# Shaping a minibinder against a Bacteroidales thioredoxin

Our target is a thioredoxin from Bacteroidales, a member of a family known for thiol–disulfide exchange. The site we care about is a patch of its surface where a helix, strands and loops meet, and our binder is a three-helix protein of 64 residues. Every structure and outcome here is computed, and none has been checked by experiment.

Target sequence: MKLLKPIISLLFILLTSSMSAQLKINKQDFLKKVWNFETHKNELVLNSDLPVILDFYADWCGPCRMLAPELEALQREYNGRILIYKVNVDEERELAAIFNARSLPTIFFLPTEGSPTYMMGYRTRAELKQIVDNVLLSKPRIQQ

Starting binder: QNYELYGKAFDKLLEFLKKNKLSEEESKKLFKEFKEYLKKFAKEDEYIYFPVAEIIFKTYLKQQ

In silico complex, binder last:
Amino acid sequence: MKLLKPIISLLFILLTSSMSAQLKINKQDFLKKVWNFETHKNELVLNSDLPVILDFYADWCGPCRMLAPELEALQREYNGRILIYKVNVDEERELAAIFNARSLPTIFFLPTEGSPTYMMGYRTRAELKQIVDNVLLSKPRIQQ
Amino acid sequence: QNYELYGKAFDKLLEFLKKNKLSEEESKKLFKEFKEYLKKFAKEDEYIYFPVAEIIFKTYLKQQ
């Protein structure tokens, strides 16, 4: 009985992590969850209480497929502190054009406070963590 | 909508700034003129491109 509860909890955690992979969004989701540019045309106003990562990708993009597991691991590590949305550029041509996402992958980092940034191309999890920590999540250095 | 044209023109601006090693102040001036020039042709619903271009431009400045 006691050993069965930890095993069941572990299986549930594994299933929920797999089911909570990055959310693919369309324009209507983007307006609601990220930036309603129909009401705020001159300024990116983040519609999220958490920092947002936008991953512009295509199914035919090899480096995008290499990046996907790194973003999944990142989302699990920072669970509850960041949101990661995926935008398919073949399905969302208007969003892709607005965000200048002609080279793939293109990734925007949108903090709740401070200046957004972006990058193009594949990055390792360590590189992505550095951007998340420095741009999205201000982390003061604590000396021991 | 002309977002792709604006993006291609903006890529050329960034290439020019880097190639000629312009200062941050000069780069900001040219980016402002670029935005003002494009706004002469842009429809109001296309103005949403400019906040995104600002993110890209500021990232370029931080990398100089």
């Amino acid at each position: 009985m006691k050993l069965l509860k930890p095993i069941i909890s572990l299986l549930f955690i594994l299933l929920t992590s797999s089911m909570s992979a990055q959310l693919k969004i369309n324009k209507q989701d983007f307006l609601k969850k990220v930036w309603n540019f129909e009401t705020h045309k001159n300024e990116l106003v983040l519609n999220s209480d958490l920092p947002v990562i936008l991953d512009f990708y295509a199914d035919w993009c090899g480096p995008c497929r290499m990046l996907a597991p790194e973003l999944e691991a990142l989302q699990r590590e920072y669970n509850g502190r960041i949101l990661i949305y995926k935008v398919n550029v073949d399905e969302e041509r208007e969003l892709a054009a607005i965000f200048n996402a002609r080279s793939l992958p293109t990734i925007f980092f949108l903090p709740t406070e401070g200046s957004p940034t972006y990058m193009m191309g594949y990055r390792t999890r360590a590189e992505l963590k550095q951007i998340v920590d420095n741009v999205l999540l201000s982390k003061p250095r604590i000396q021991q | 909508q002309n977002y792709e044209l604006y993006g291609k023109a903006f890529d050329k601006l960034l290439e020019f700034l880097k190639k000629n090693k312009l200062s941050e102040e000069e780069s900001k001036k040219l980016f402002k003129e670029f935005k003002e020039y494009l706004k002469k042709f842009a429809k109001e619903d296309e103005y949403i491109y400019f906040p995104v271009a600002e993110i890209i431009f500021k990232t370029y400045l931080k990398q100089q």

On the target, W35, F37, I98, F99 and F108 form a hydrophobic surface. The loop from K41 to L44 borders it on one side, the stretch from S115 to Y118 on another, and N100 and R102 provide a polar rim.

The binder lays helix 3 along this surface, using I48, Y49, P51, V52, I55, I56 and T59. From helix 1, Y3 rests against the target's E94, A97 and I98, the G7 backbone hydrogen-bonds to R102, and D11 makes a hydrogen bond to N100 and a salt bridge to R102.

Each trial modifies the parent sequence, meaning the best design so far, and is compared with it. Substitutions are always in the binder.

## Helix 1 and the strand-facing end of helix 3

Trial 1 is Q1L, K8R and I55V, and the predicted call is worse. Positions 1 and 8 only graze the target's E94 and R102, before and after. V55 reaches the same F108, P116 and T117 as isoleucine, but with one carbon fewer. A looser fit is plausible, though we cannot separate the three substitutions. The parent stays.

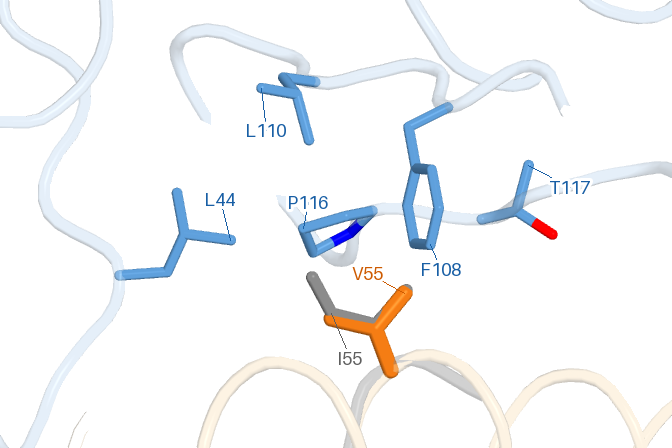
I55V beside the target's F108, P116 and T117, with the old side chain in gray, the new one in orange and target residues in blue. The close-ups each come from a single predicted structure, whose polar contacts are dashed; the text counts only contacts that most of the models share.

In trial 2, the L5I, G7E and T59S variant is predicted to bind much worse. Position 5 stays off the target. E7 lies against N100 and forms a salt bridge with R102, while S59 keeps the T117 hydrogen bond and adds one to the Y118 backbone. That sounds attractive, and binder Y47 also picks up K41 and N42. But binder Y3 loses E94 and I98, and I48 loses W35. Perhaps a side chain in place of glycine nudges the binder off its hydrophobic seat. We drop all three.

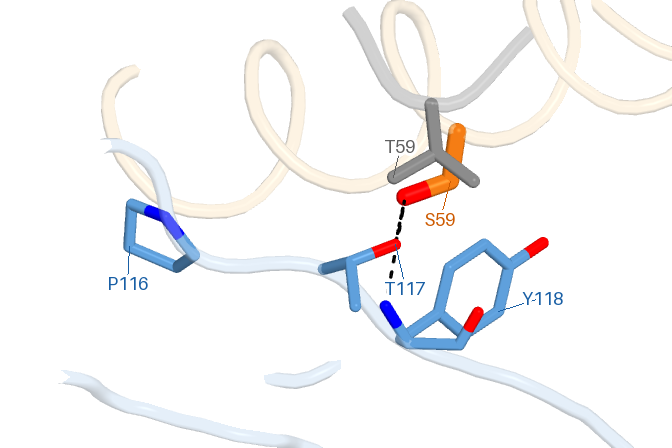
T59S beside the target's P116, T117 and Y118.

## Along helix 3, from W35 to T117

Trial 3 is P51V, which, set against the parent sequence, is a stronger binder in the prediction. Proline contacts the target's W35, N42 and E43; valine keeps these and reaches L44 too. Elsewhere, binder Y47 gains K41, Y49 gains A97, and Y3 trades I98 for R93. The branched side chain probably fills this hydrophobic corner more fully, and restoring a backbone NH may steady the helix. We carry V51 forward.

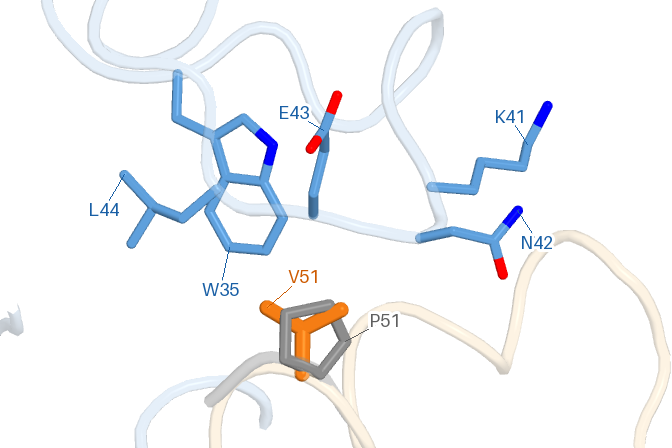
P51V among the target's W35, N42, E43 and L44.

Trial 4 brings Y49Q, which, per the model, probably impairs recognition. The tyrosine ring covers the target's A97 and I98, whereas glutamine only brushes I98. Binder V52 also loses W35, and helix 1 loses contacts with R93 and R102, although T59 gains a hydrogen bond to the Y118 backbone. I infer that a flexible polar side chain is a poor cover for this nonpolar spot. Tyrosine stays.

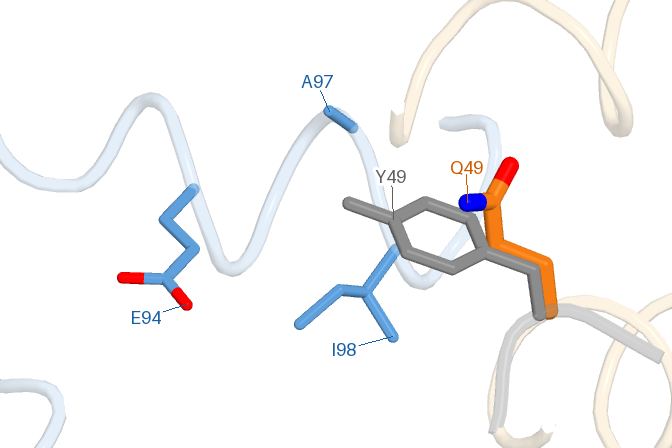
Y49Q near the target's E94, A97 and I98.

Trial 5 is K62R, and as I read the prediction, it is a non-event for binding. Lysine just skims the target's S115, while arginine hydrogen-bonds to T117 and the P116 backbone. Bonds at an exposed edge compete with water, which may explain why they buy nothing. We keep lysine.

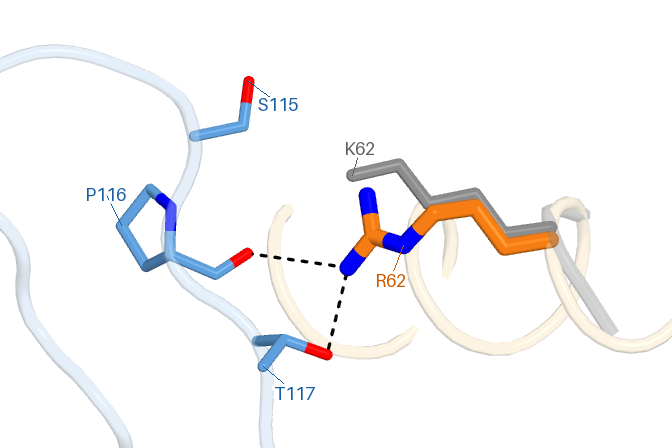
K62R beside the target's S115, P116 and T117.

## Around the target's A97 and I98

Trial 6 combines G7L, K8D and V52I, and the computed call is worse. In the parent, G7 and K8 make only faint contact with the polar rim. Now L7 leans on the target's A97 and N100, D8 forms a salt bridge with R102, and I52 keeps valine's partners, W35, I98, F99 and F108. Meanwhile, binder Y3 loses R93 and E94, and E4 loses R102. As in trial 2, filling position 7 coincides with a disturbed helix 1, though crowding at 52 could also contribute. None is kept.

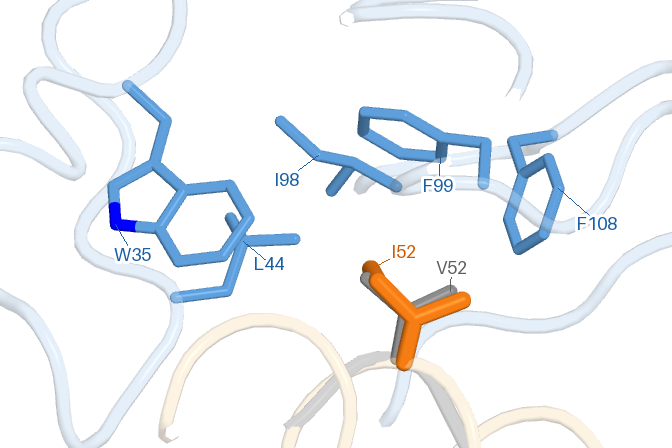
V52I among the target's W35, I98, F99 and F108.

In trial 7, the Y3W, K39R and I48Y variant is expected to bind far worse. W3 contacts the target's A97 and I98, giving up tyrosine's R93 and E94. R39 turns a slight contact with N42 into a hydrogen bond. Y48 retains all of isoleucine's partners, including the backbone hydrogen bond to K41. Binder Y49 loses A97, and E4 loses R102. Two enlarged side chains near I98 may be too much bulk, but the contacts alone do not explain so large a drop. The parent stands.

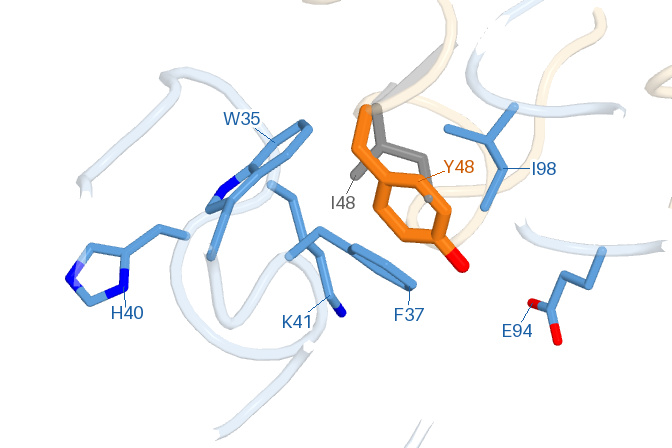
I48Y beside the target's W35, F37, K41 and I98.

Trial 8 introduces I48P, Y49F and I56Q, and against the parent sequence this is a stronger predicted binder. P48 still sits against the target's W35, F37, K41 and I98, although the backbone hydrogen bond to K41 disappears, as you would expect for a residue with no NH. Position 49 shifts from A97 and I98 to I98 and N100. Q56 keeps isoleucine's contacts with F108 and Y118. Binder Y3 regains I98 while losing R93 and E94, and E4 loses R102.

Proline is often comfortable near the start of a helix, and phenylalanine keeps a ring over I98 with no hydroxyl to accommodate. Those are possible reasons, but no single substitution can take the credit. All three enter the parent sequence.

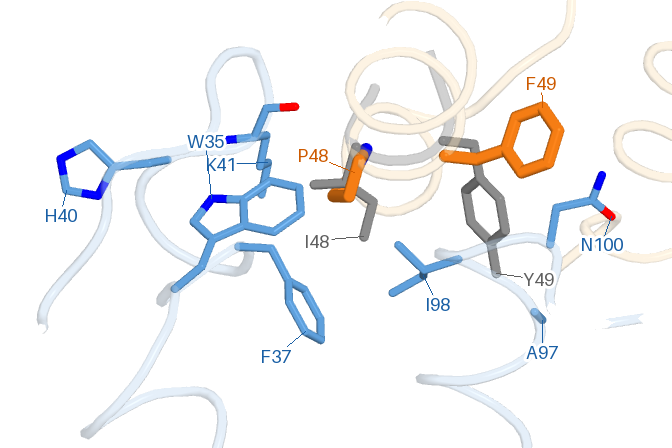
I48P and Y49F near the target's W35, F37, K41, I98 and N100.

## Helix 2 and the flanks of the interface

Trial 9 is L30R, which the model suggests leaves recognition intact. Neither leucine nor arginine at this helix 2 position has a lasting contact with the target, so the new charge has no partner there. We stay with leucine.

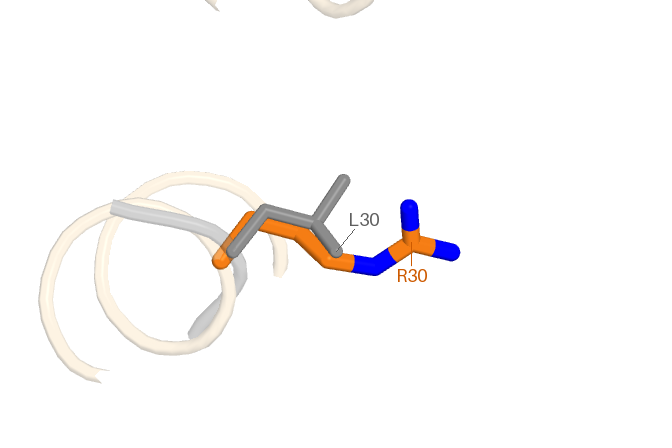
L30R, with no target residue close enough to be drawn.

Trial 10 is F10Y, L14D and F49M, which I read as a predicted loss for binding. Positions 10 and 14 give up their faint contacts with the target's N100 and Y118. M49 holds I98 but loses N100, while binder Y3 gains E94 and K39 hydrogen-bonds to N42. Losing the ring at 49 echoes trial 4, but a charge replacing leucine at 14 might also unsettle the binder's fold. We discard the set.

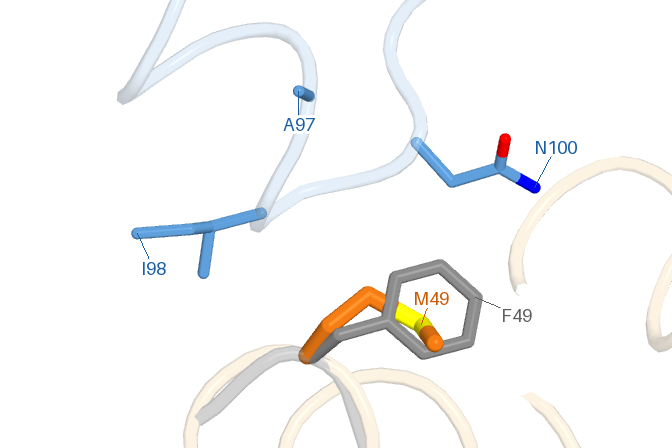
F49M beside the target's A97, I98 and N100.

For trial 11, D45K, the predicted call is no difference. Either side chain only grazes the target's K41, probably too distantly for the charge reversal to matter. A hydrogen bond appears between binder K39 and N42, without benefit. Aspartate stays.

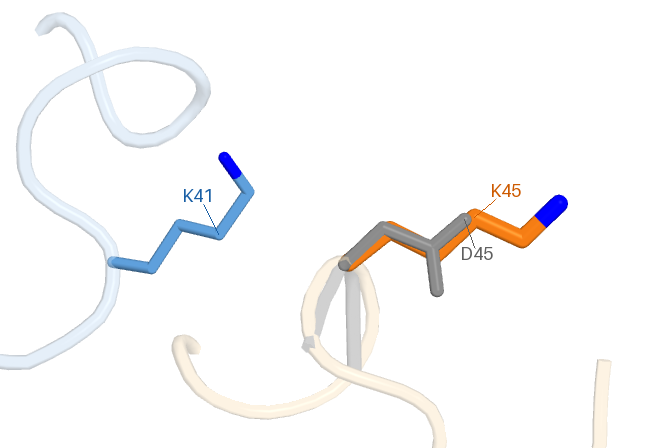
D45K near the target's K41.

In trial 12, the Y60F variant is modelled to bind about as well. Position 60 lies on helix 3 but does not engage the target with or without its hydroxyl, and the parent is unchanged.

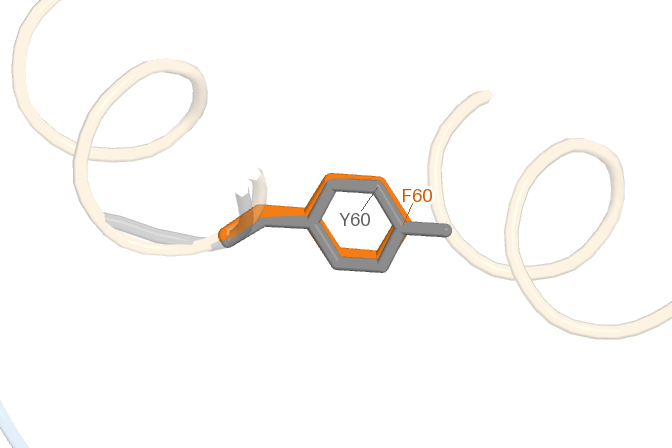
Y60F, with no target residue near enough to show.

Trial 13 joins L38M, D45K and K62R, giving a predicted equivalent of the parent sequence. Position 38 remains off the target, and 45 still only skims K41. R62 exchanges a slight S115 contact for a hydrogen bond to the P116 backbone, and binder E44 meets K41. These peripheral changes seem to add up to little, and we keep none.

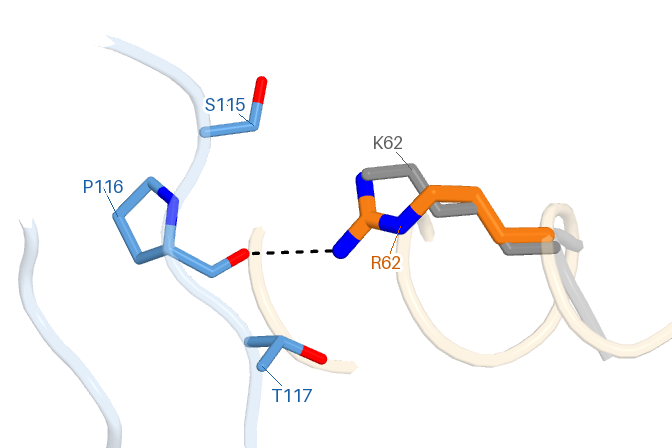
K62R near the target's S115, P116 and T117.

Trial 14 is F16Y, and per the model, recognition is probably unaffected. Neither ring at this helix 1 position makes a sustained target contact, so the added hydroxyl has nothing to offer the interface. F16 stays.

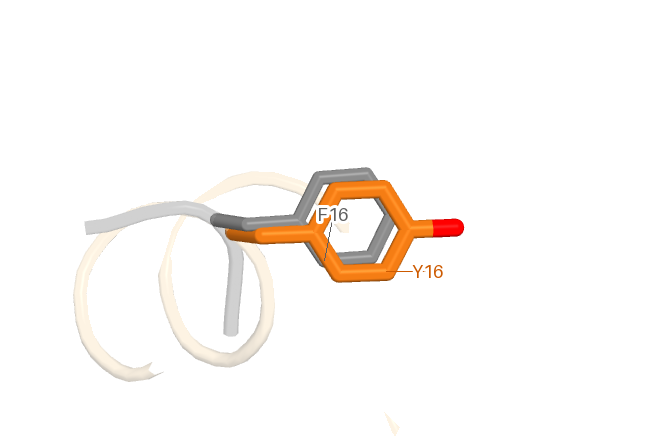
F16Y, with no target residue within drawing range.

Trial 15, L22V, looks to me like a computed non-event. It shortens a binder loop residue that is clear of the target in both forms. We retain leucine.

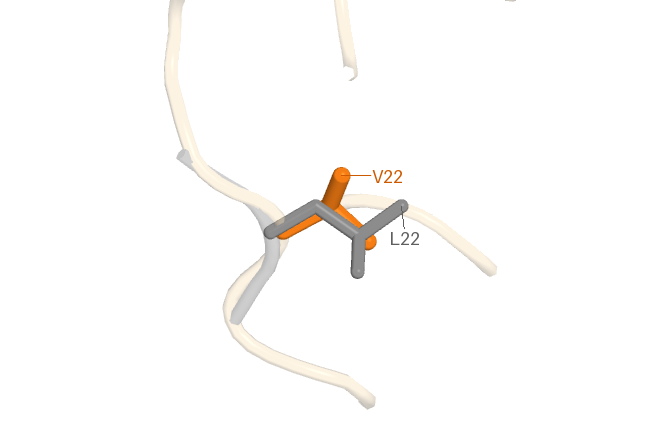
L22V, with no target residue close enough to appear.

Trial 16 tests K62R alone on the current parent, and the predicted call is no difference. Arginine again reaches past lysine's slight S115 contact to bond with the target's P116 backbone, and binder K39 bonds to N42. The edge appears as indifferent as in trial 5, so lysine remains.

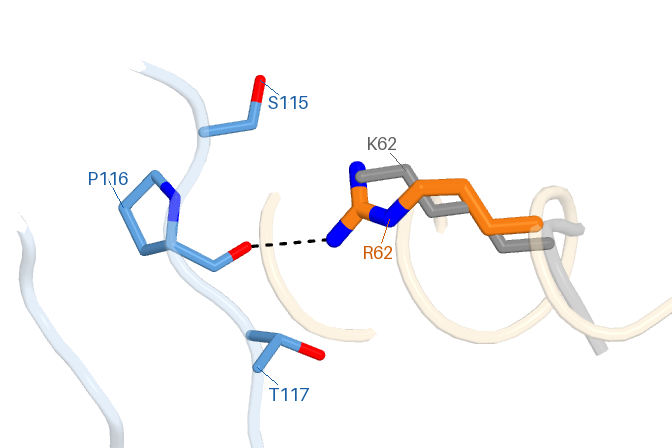
K62R alongside the target's S115, P116 and T117.

## The K41 loop and its neighbours

In trial 17, the K43S, K62R and Q63E variant is expected to bind about as well. Positions 43 and 63 stay away from the target. R62 repeats its bond to the P116 backbone, and binder D45 forms a salt bridge with K41. Both interactions are probably too exposed to count for much. The parent stands.

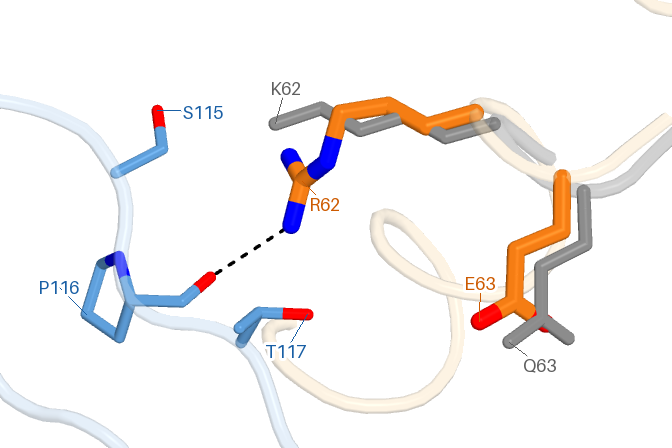
K62R and Q63E, shown with the target's S115, P116 and T117.

Trial 18, with F10L, K12D and Y47K, comes out level with the parent sequence in predicted binding. Position 10 still brushes the target's N100, and 12 touches nothing. Where Y47 rests against K41, lysine only grazes K41 and N42. Binder F49 loses I98, but E44 gains K41 and Q56 hydrogen-bonds to N100. These shifts may cancel, and the ring at 47 looks dispensable in this combination. We keep the parent.

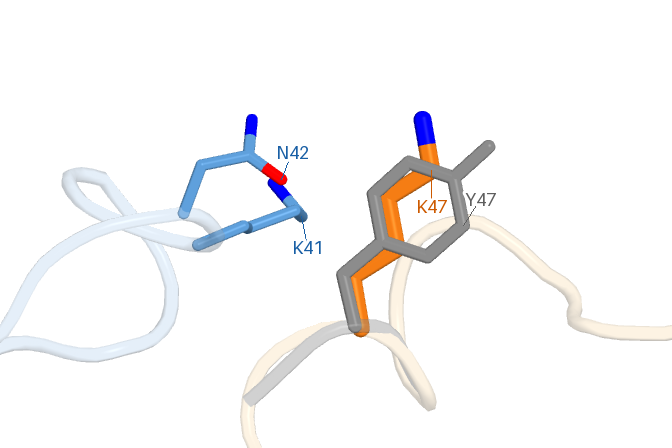
Y47K beside the target's K41 and N42.

Trial 19 is P48M, which, per the model, probably leaves recognition intact. Methionine keeps the target's W35, F37 and I98, and replaces proline's close contact with K41 by the backbone hydrogen bond. Binder F49 loses N100, and V52 loses I98. So proline is not essential here; a nonpolar side chain of moderate size may be enough. P48 stays.

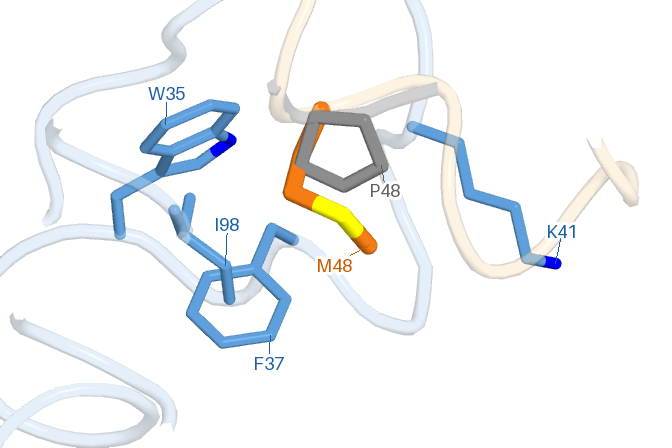
P48M among the target's W35, F37, K41 and I98.

## The interface as a whole

The best design is the one from trial 8, carrying I48P, Y49F, P51V and I56Q. It is predicted to bind far better than the starting design, and its interface is modelled with confidence.

Final binder: QNYELYGKAFDKLLEFLKKNKLSEEESKKLFKEFKEYLKKFAKEDEYPFFVVAEIQFKTYLKQQ

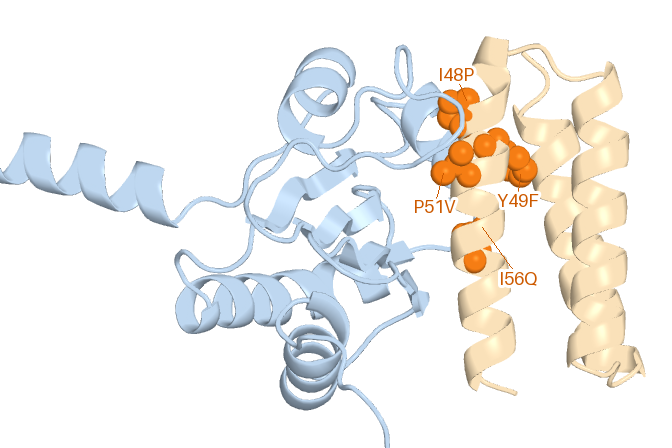
The final complex, with the target in pale blue, the binder in pale orange and the side chains that differ from the start as orange spheres.

What does this target want? The predictions favor a mostly nonpolar face on binder helix 3. Position 48 takes proline or methionine against the target's W35 and F37, and position 49 does best with an aromatic ring near I98. Valine at 51, reaching L44, is the one gain traced to a single substitution. V52 and I55 cover the surface around F108, and neither was improved in the combinations tried. Toward Y118, the interface accommodates polar Q56 and T59, the latter bonding to T117. On helix 1, the favored design keeps Y3 against A97 and I98, and D11 paired with N100 and R102, though D11 itself was never varied.

The predictions argue against glutamine at 49. More tentatively, since these came in groups, they disfavor filling glycine 7, placing bulkier rings at 3 and 48, and putting a charge at 14. Extra hydrogen bonds and salt bridges at the edges, as from 62 or 45, bring no predicted gain. What the predictions favor is a close, uncrowded fit over W35, L44, I98 and F108.